# Fitting a nanobody to an FAD-dependent oxidoreductase

Our target is an FAD-dependent oxidoreductase from Bacillaceae, possibly just one domain of it: MYDVAIIGGGPAGASAALFTSKANKKTILFDHGKSITSKAWVENHYGVDSIKGPELLKKGQEQAEKFGTEIVNDEVMEIKDSGGVYTLTTSESSFNAEHIIFATGMSVKLADQFGLSIKDGIEPRVSKIIETDANGHTDMPKVWAAGTVAGVSVHTIITSGDGAKVAIHVVSELNGKRYVDHDILT

Our starting binder is a nanobody: QVQLVESGGGLVQAGGSLRLSCGASGTVSIIVNMGWYRQASGKQRELVASINTFGTAYYADSVKGRFTISRDNAKNTVYLQMNSLKPEDTAVYYCKAMEQLDDFNLLYWGQGTQVTVSS

A model of the two together, with the target as the first chain:
Amino acid sequence: MYDVAIIGGGPAGASAALFTSKANKKTILFDHGKSITSKAWVENHYGVDSIKGPELLKKGQEQAEKFGTEIVNDEVMEIKDSGGVYTLTTSESSFNAEHIIFATGMSVKLADQFGLSIKDGIEPRVSKIIETDANGHTDMPKVWAAGTVAGVSVHTIITSGDGAKVAIHVVSELNGKRYVDHDILT
Amino acid sequence: QVQLVESGGGLVQAGGSLRLSCGASGTVSIIVNMGWYRQASGKQRELVASINTFGTAYYADSVKGRFTISRDNAKNTVYLQMNSLKPEDTAVYYCKAMEQLDDFNLLYWGQGTQVTVSS
Repeated sequence: MYDVAIIGGGPAGASAALFTSKANKKTILFDHGKSITSKAWVENHYGVDSIKGPELLKKGQEQAEKFGTEIVNDEVMEIKDSGGVYTLTTSESSFNAEHIIFATGMSVKLADQFGLSIKDGIEPRVSKIIETDANGHTDMPKVWAAGTVAGVSVHTIITSGDGAKVAIHVVSELNGKRYVDHDILT
Repeated sequence: QVQLVESGGGLVQAGGSLRLSCGASGTVSIIVNMGWYRQASGKQRELVASINTFGTAYYADSVKGRFTISRDNAKNTVYLQMNSLKPEDTAVYYCKAMEQLDDFNLLYWGQGTQVTVSS
């Protein structure tokens, strides 16, 4: 039983997983290797001079793992409501989670199959997005979306930032109060 | 005020084993992440292994398969079992803990314990 399941291992998903696992939430991340970032050369991510997309993805996932994120390199095929938790099914196994974050990038296929509200995107190459409120919450309880799939800009700094923002809201809901992750510099 | 007390360091021959322990005392909240870092002479301090409250562990590539991290949540104690030690593992090993409070995280470091692996 996981507190948070995150679908998609791109910048939004890995950033969200970093925040939820660091916040002491049992976190699982599903990555099928389909992130568009894998094809990128990045020179516009604040604090990083330049980086190849595959290296950025690896570094982000390693950060999340360092705080205890479990990564499954398989595709989520189906999600069902199983009486107060969600069951995520891959080709190999099934997993239960209380909260779900969709970070599926350019694809709404799984979200649509699951029954989330889908709307037209604004970005030139993003035709469909998951409908969310300002905090990333969808129209289903404890189901969230972050990054490109939620309609934010495709730039890695923005999608990673949105992943963090949504994760903070998820952790706040789990804790029943506002969450902040302030490490004190000494 | 949390204090981290490390033990178990020492001198060992290559291929040998050591077990490090680090206990946290004086906590007022949950210790959510504990781990071991090491610093060889003239080098930057690097993460060796970490573990969360659920027992999920991370290992640096250089120690995978040789080192095992574990923790006792009730005692706020973390252990590092170091097997098949190599001269390259020689370093001061530091315990790190993160205490989560309502508004911030407090990060604590131990004073370090020397591990020396002779050939």

Numbering runs sequentially along each chain, not by an antibody scheme. Every structure and outcome you will meet is a computer prediction, untested by experiment.

Let's look at the site. The target offers a helix and loop from S21 to K26, another helix and loop from E62 to T69, and a stretch from K177 to T186 that includes a short strand. The binder's CDR2 lies across the first two regions, while its CDR3 reaches target K22 and runs along the strand. We compare each mutant with the current lead, beginning with the starting design.

## 1. Position 107

We begin in CDR3, with L to I at position 107. According to the prediction, this mutant binds about as well as the current lead. Both side chains rest against target D183, and the isoleucine adds a backbone hydrogen bond to target T186, with no evident benefit. We keep leucine.

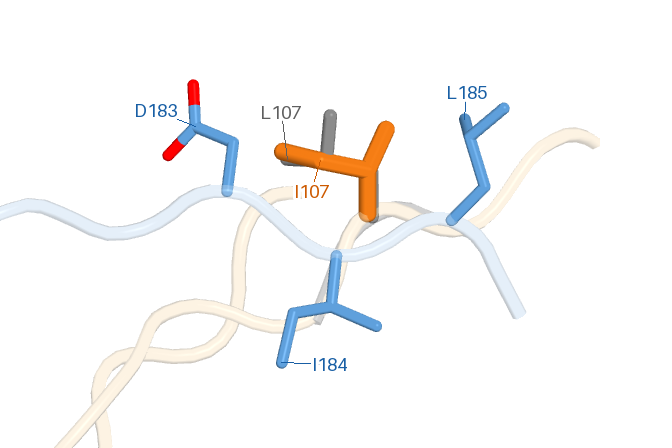
L to I at position 107 near target D183, I184 and L185, with the old side chain gray, the new one orange and target residues blue. Only one of the repeated predictions is pictured each time, with dashes for its possible hydrogen bonds; only those that persist from model to model count as bonds in the text.

## 2. Positions 33 and 54

Now we pair N to D at position 33 in CDR1 with F to Q at position 54 in CDR2. The modelled interface binds far worse, and the binder cannot be placed reliably. Binder N33 only grazed target K66 and F67, while binder F54 lay against target N24, K25 and K26. Losing that ring could be costly, but we cannot separate the mutations. Neither stays.

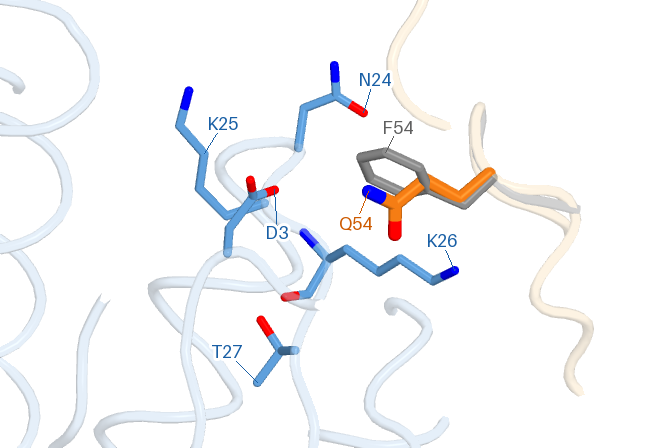
F to Q at position 54, laid onto the earlier pose, near target N24, K25 and K26.

## 3. Position 33

Next comes N to I at position 33. This mutant's predicted engagement with the target strengthens. Where asparagine hardly reached, isoleucine settles against target F67, and a greasy side chain plausibly suits that aromatic neighbor. Elsewhere, binder Q100 gains a hydrogen bond to the backbone of target K22, and binder L107 leaves target D183. This becomes the current lead.

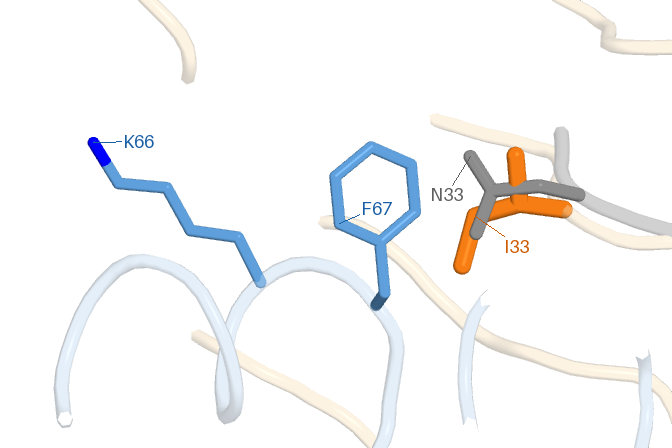
N to I at position 33, beside target K66 and F67.

## 4. Position 98

In CDR3, take M to L at position 98. In this model, the mutation appears to leave the binder worse at binding. Leucine still touches target K22, but binder Q100 loses its bond there and binder F104 comes away from target H182. Perhaps flexible methionine fits where a branched chain is awkward. We keep methionine.

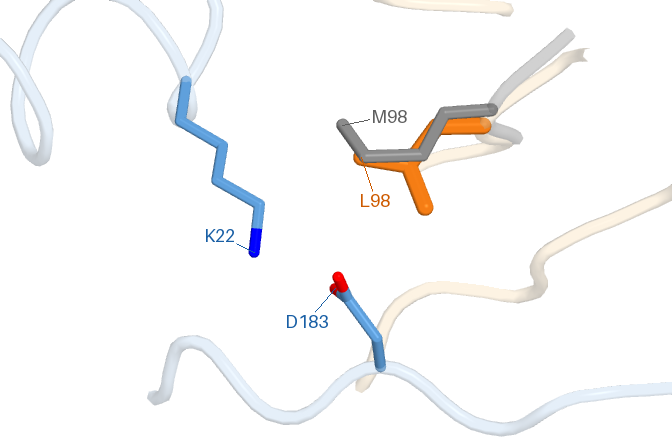
M to L at position 98, near target K22 and D183.

## 5. Position 58

Over in CDR2, we have Y to I at position 58. This binder is predicted to engage the target far less tightly than the current lead. Tyrosine lay against target E65 and K66; with isoleucine, no dependable binding pose emerges. Those long side chains may need a broad, flat partner. Tyrosine stays.

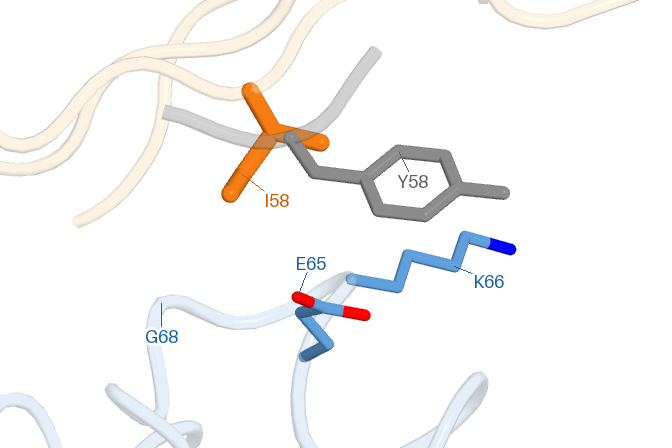
Y to I at position 58, near target E65, K66 and G68.

## 6. Position 52

Nearby is N to H at position 52. This form is expected to grip the target much less tightly. Asparagine merely brushed target F67 and G68. Histidine hydrogen-bonds to the backbone of target S21 and touches target N24 and G68. But binder T53 loses its hold on target N24, and binder D102 its salt bridge with target K177. The ring may crowd its neighbor out, so new contacts can come at a price. We keep asparagine.

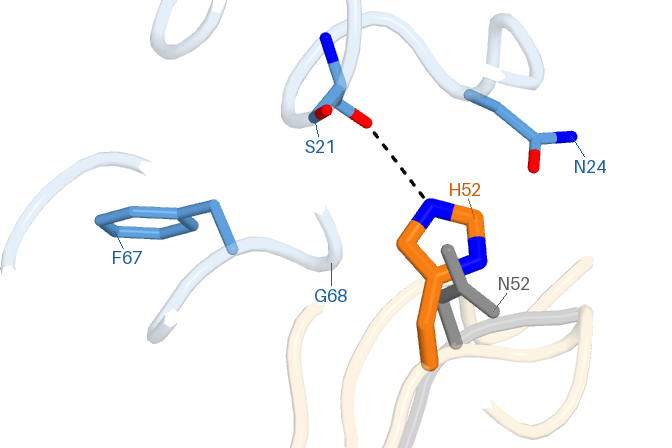
N to H at position 52, among target S21, N24, F67 and G68.

## 7. Position 58

Consider Y to N at position 58. According to the prediction, this mutant binds far worse than the current lead. Asparagine still meets target E65 and K66, though binder D102's salt bridge goes. The contacts alone hardly explain so large a drop; a small amide may cover those side chains poorly. We discard it.

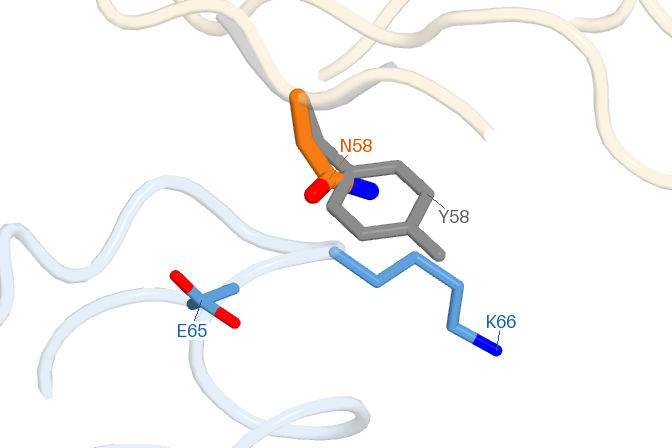
Y to N at position 58, beside target E65 and K66.

## 8. Position 99

Back in CDR3, we try E to D at position 99. The computed interface binds about the same. Neither acid makes lasting contact with the target. Binder D103 picks up target V180 and a backbone hydrogen bond with target H182, while binder D102 lets go of target K177, possibly an even trade. Glutamate stays.

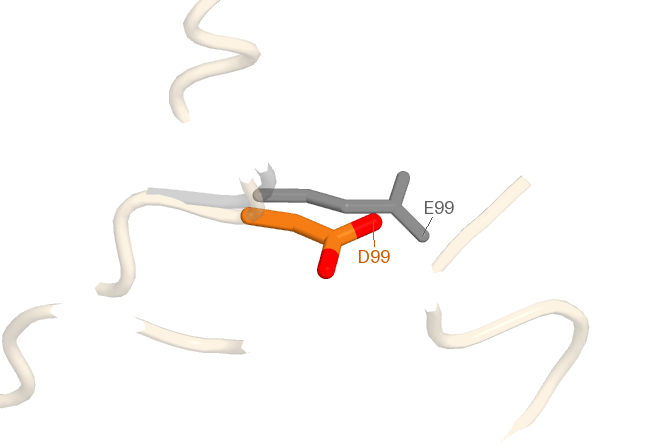
E to D at position 99, with no target residue close enough to draw.

## 9. Position 100

One step along is Q to D at position 100. This mutant's engagement likely fades, going by the model. Glutamine bonded to the backbone of target K22 and touched target A23, whereas aspartate holds on to nothing. It is shorter and cannot donate a side-chain hydrogen bond, which may explain the loss. We keep glutamine.

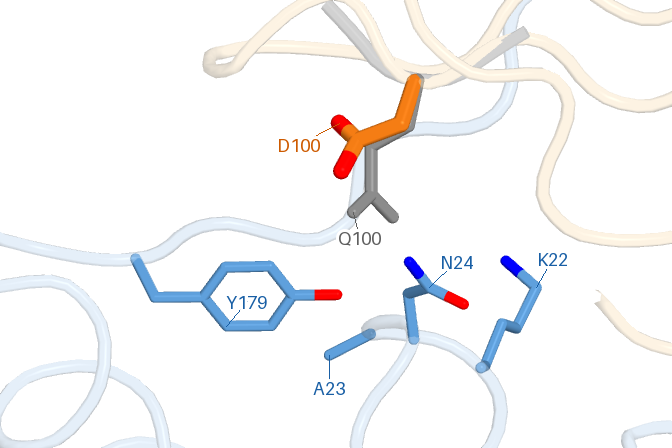
Q to D at position 100, near target K22, A23 and N24.

## 10. Positions 32 and 54

Here we combine V to F at position 32 in CDR1 with F to N at position 54. In this model, the pair leaves the binder far worse at binding, without a trustworthy pose. Both original residues touched target N24. Crowding at 32, the missing ring at 54, or both could be responsible. Neither goes forward.

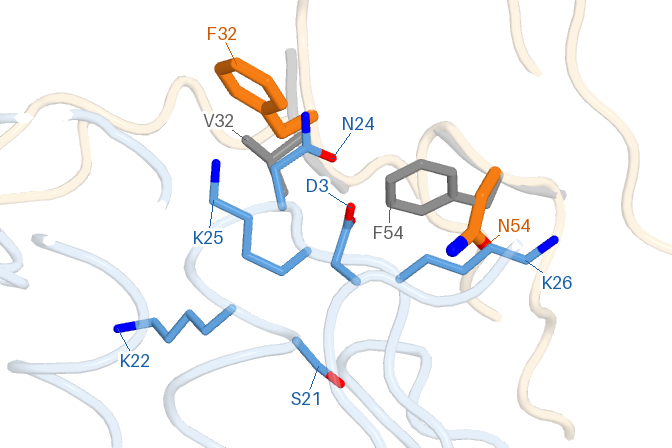
V to F at position 32 and F to N at position 54, laid onto the earlier pose, near target K22, N24, K25 and K26.

## 11. Position 58

Now Y to R at position 58. This binder is predicted to engage far less tightly than the current lead, and its placement is uncertain. You might expect arginine to suit target E62 and E65, but target K66 shares its charge, and it lacks the aromatic ring that lay on this helix. We keep tyrosine.

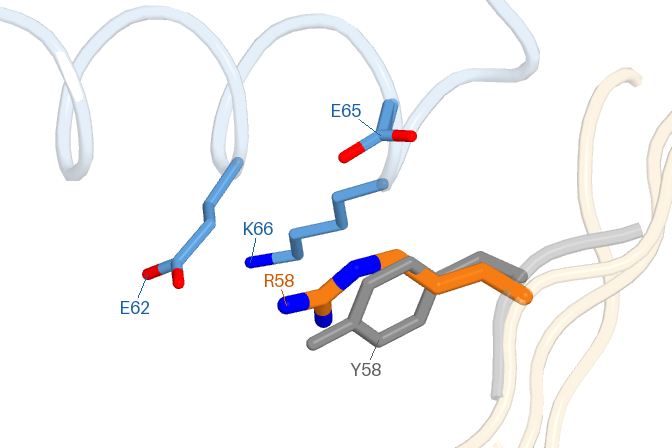
Y to R at position 58, near target E62, E65 and K66.

## 12. Positions 58 and 107

Next we take Y to W at position 58 with L to H at position 107. This form is predicted to grip more tightly. Tryptophan keeps target E65 and K66 and extends to E62. Histidine, replacing a leucine that had drifted off the target, hydrogen-bonds to target D183 and makes a backbone bond with target T186. Binder D103 engages target V180 and H182, while binder Q100 and D102 lose their bonds.

A broader ring and a polar partner for an acid both make sense, but we cannot divide the credit. Both enter the current lead.

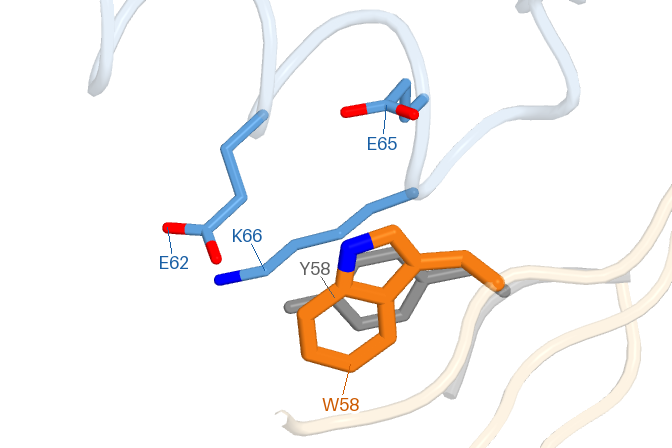
Y to W at position 58, beside target E62, E65 and K66.

## 13. Position 103

In CDR3, we turn to D to W at position 103. According to the prediction, binding is about level with the current lead. Tryptophan still touches target V180 but loses the backbone bond with target H182, while binder Q100 and D102 regain their bonds. The loop seems to have comparable alternative arrangements. Aspartate stays.

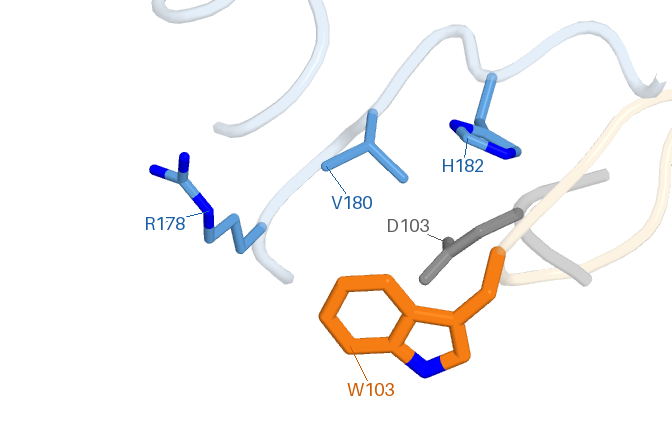
D to W at position 103, near target R178, V180 and H182.

## 14. Position 98

We revisit M to L at position 98, now on the updated lead. The modelled interface binds worse. Leucine gives up target K22 and only skims target D183. Binder Q100 recovers its bond, but binder N52 loses a contact it has made with target G68. The details differ from before, yet methionine again seems the better shape, and we keep it.

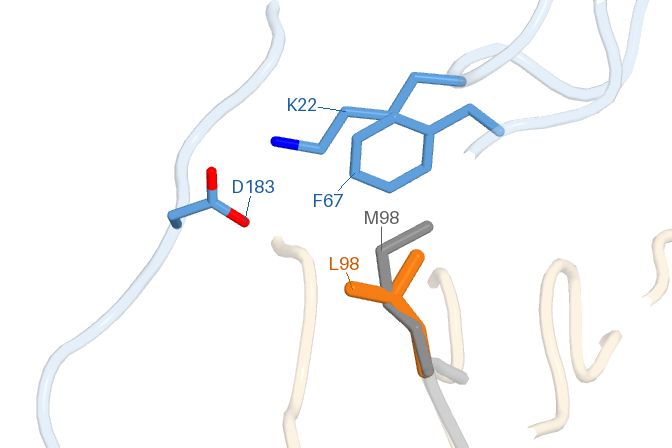
M to L at position 98, near target K22, F67 and D183.

## 15. Position 54

Now F to I at position 54. Predicted engagement fades sharply. Phenylalanine spanned target N24, K25 and K26; isoleucine reaches only K26, and binder N52 slips off target G68. With this position isolated, we can infer that being hydrophobic is not enough and the ring's breadth probably matters. Phenylalanine stays.

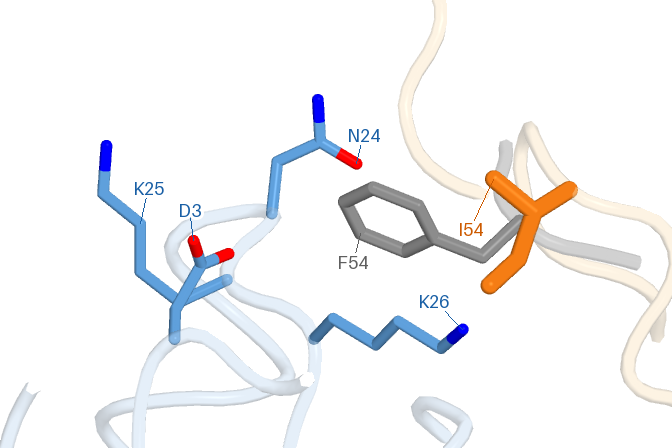
F to I at position 54, near target N24, K25 and K26.

## 16. Positions 103 and 105

Within CDR3, we pair D to A at position 103 with N to R at position 105. In this model, they appear to leave the binder worse at binding. Alanine largely gives up target V180 and H182. Arginine preserves the backbone pairing with target H182 and I184, turns asparagine's hydrogen bonds to target D181 and D183 into salt bridges, and bonds to target Y179 and the K22 backbone.

However, it also sits near the positive charge of target K22, which binder M98 abandons for target F67. Repulsion may outweigh the gains, though the alanine could contribute. We drop both.

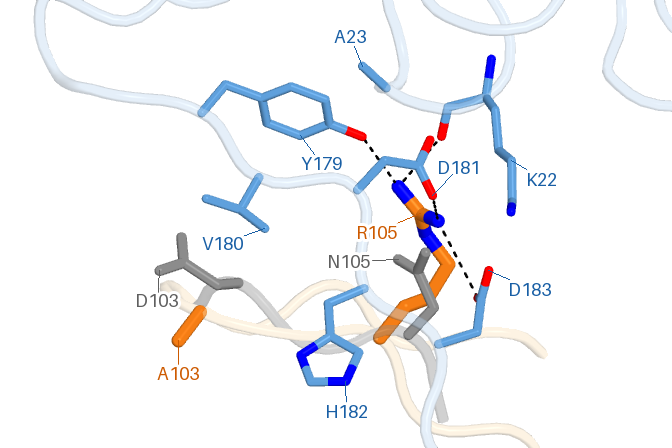
D to A at position 103 and N to R at position 105, near target K22, Y179, V180, D181, H182 and D183.

## 17. Position 106

Take L to S at position 106, also in CDR3. This binder is predicted to engage more tightly than the current lead. Leucine rested on target I184, yet serine makes no persistent contact, so the explanation is not local. Binder Q100 returns to target K22 and A23 and binder D102 to target K177, while binder D103 releases target V180 and H182. The loop may settle more comfortably, although a similar exchange in mutant 13 brought no gain. We carry serine forward.

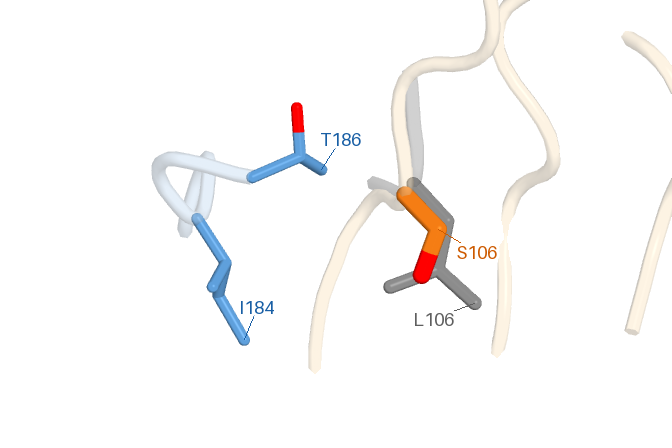
L to S at position 106, near target I184 and T186.

## What this target wants

Our best design carries I33, W58, S106 and H107. It is predicted to bind far better than the start, and the model is confident in its interface.

Here is its sequence: QVQLVESGGGLVQAGGSLRLSCGASGTVSIIVIMGWYRQASGKQRELVASINTFGTAWYADSVKGRFTISRDNAKNTVYLQMNSLKPEDTAVYYCKAMEQLDDFNSHYWGQGTQVTVSS

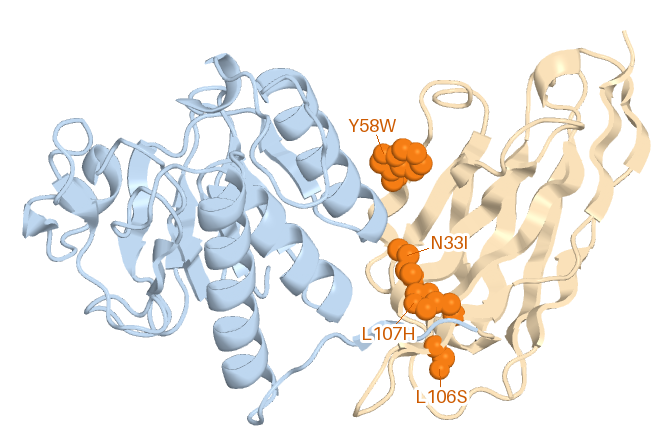
The whole final complex, with the target pale blue, the binder pale orange and side chains that differ from the start as orange spheres.

So what do the predictions favor? First, broad aromatics in CDR2: binder F54 over target N24 to K26, and tyrosine or tryptophan at binder 58 against target E65 and K66. Around them, they favor hydrophobic I33 facing target F67, and compact N52, which leaves T53 bonded to target N24.

In CDR3, they favor flexible M98 and hydrogen-bonding Q100 near target K22. Binder F104 and N105 hold the target strand from H182 to I184. H107 offers target D183 a polar partner, though its benefit is seen only together with W58. Position 106 does better with small, polar serine than with leucine, while 99 and 103 tolerate the single mutations tried.

The predictions argue against losing the rings at 54 and 58, adding bulk at 52, branching at 98, a short acid at 100 and, less certainly, a positive charge at 105 beside target K22.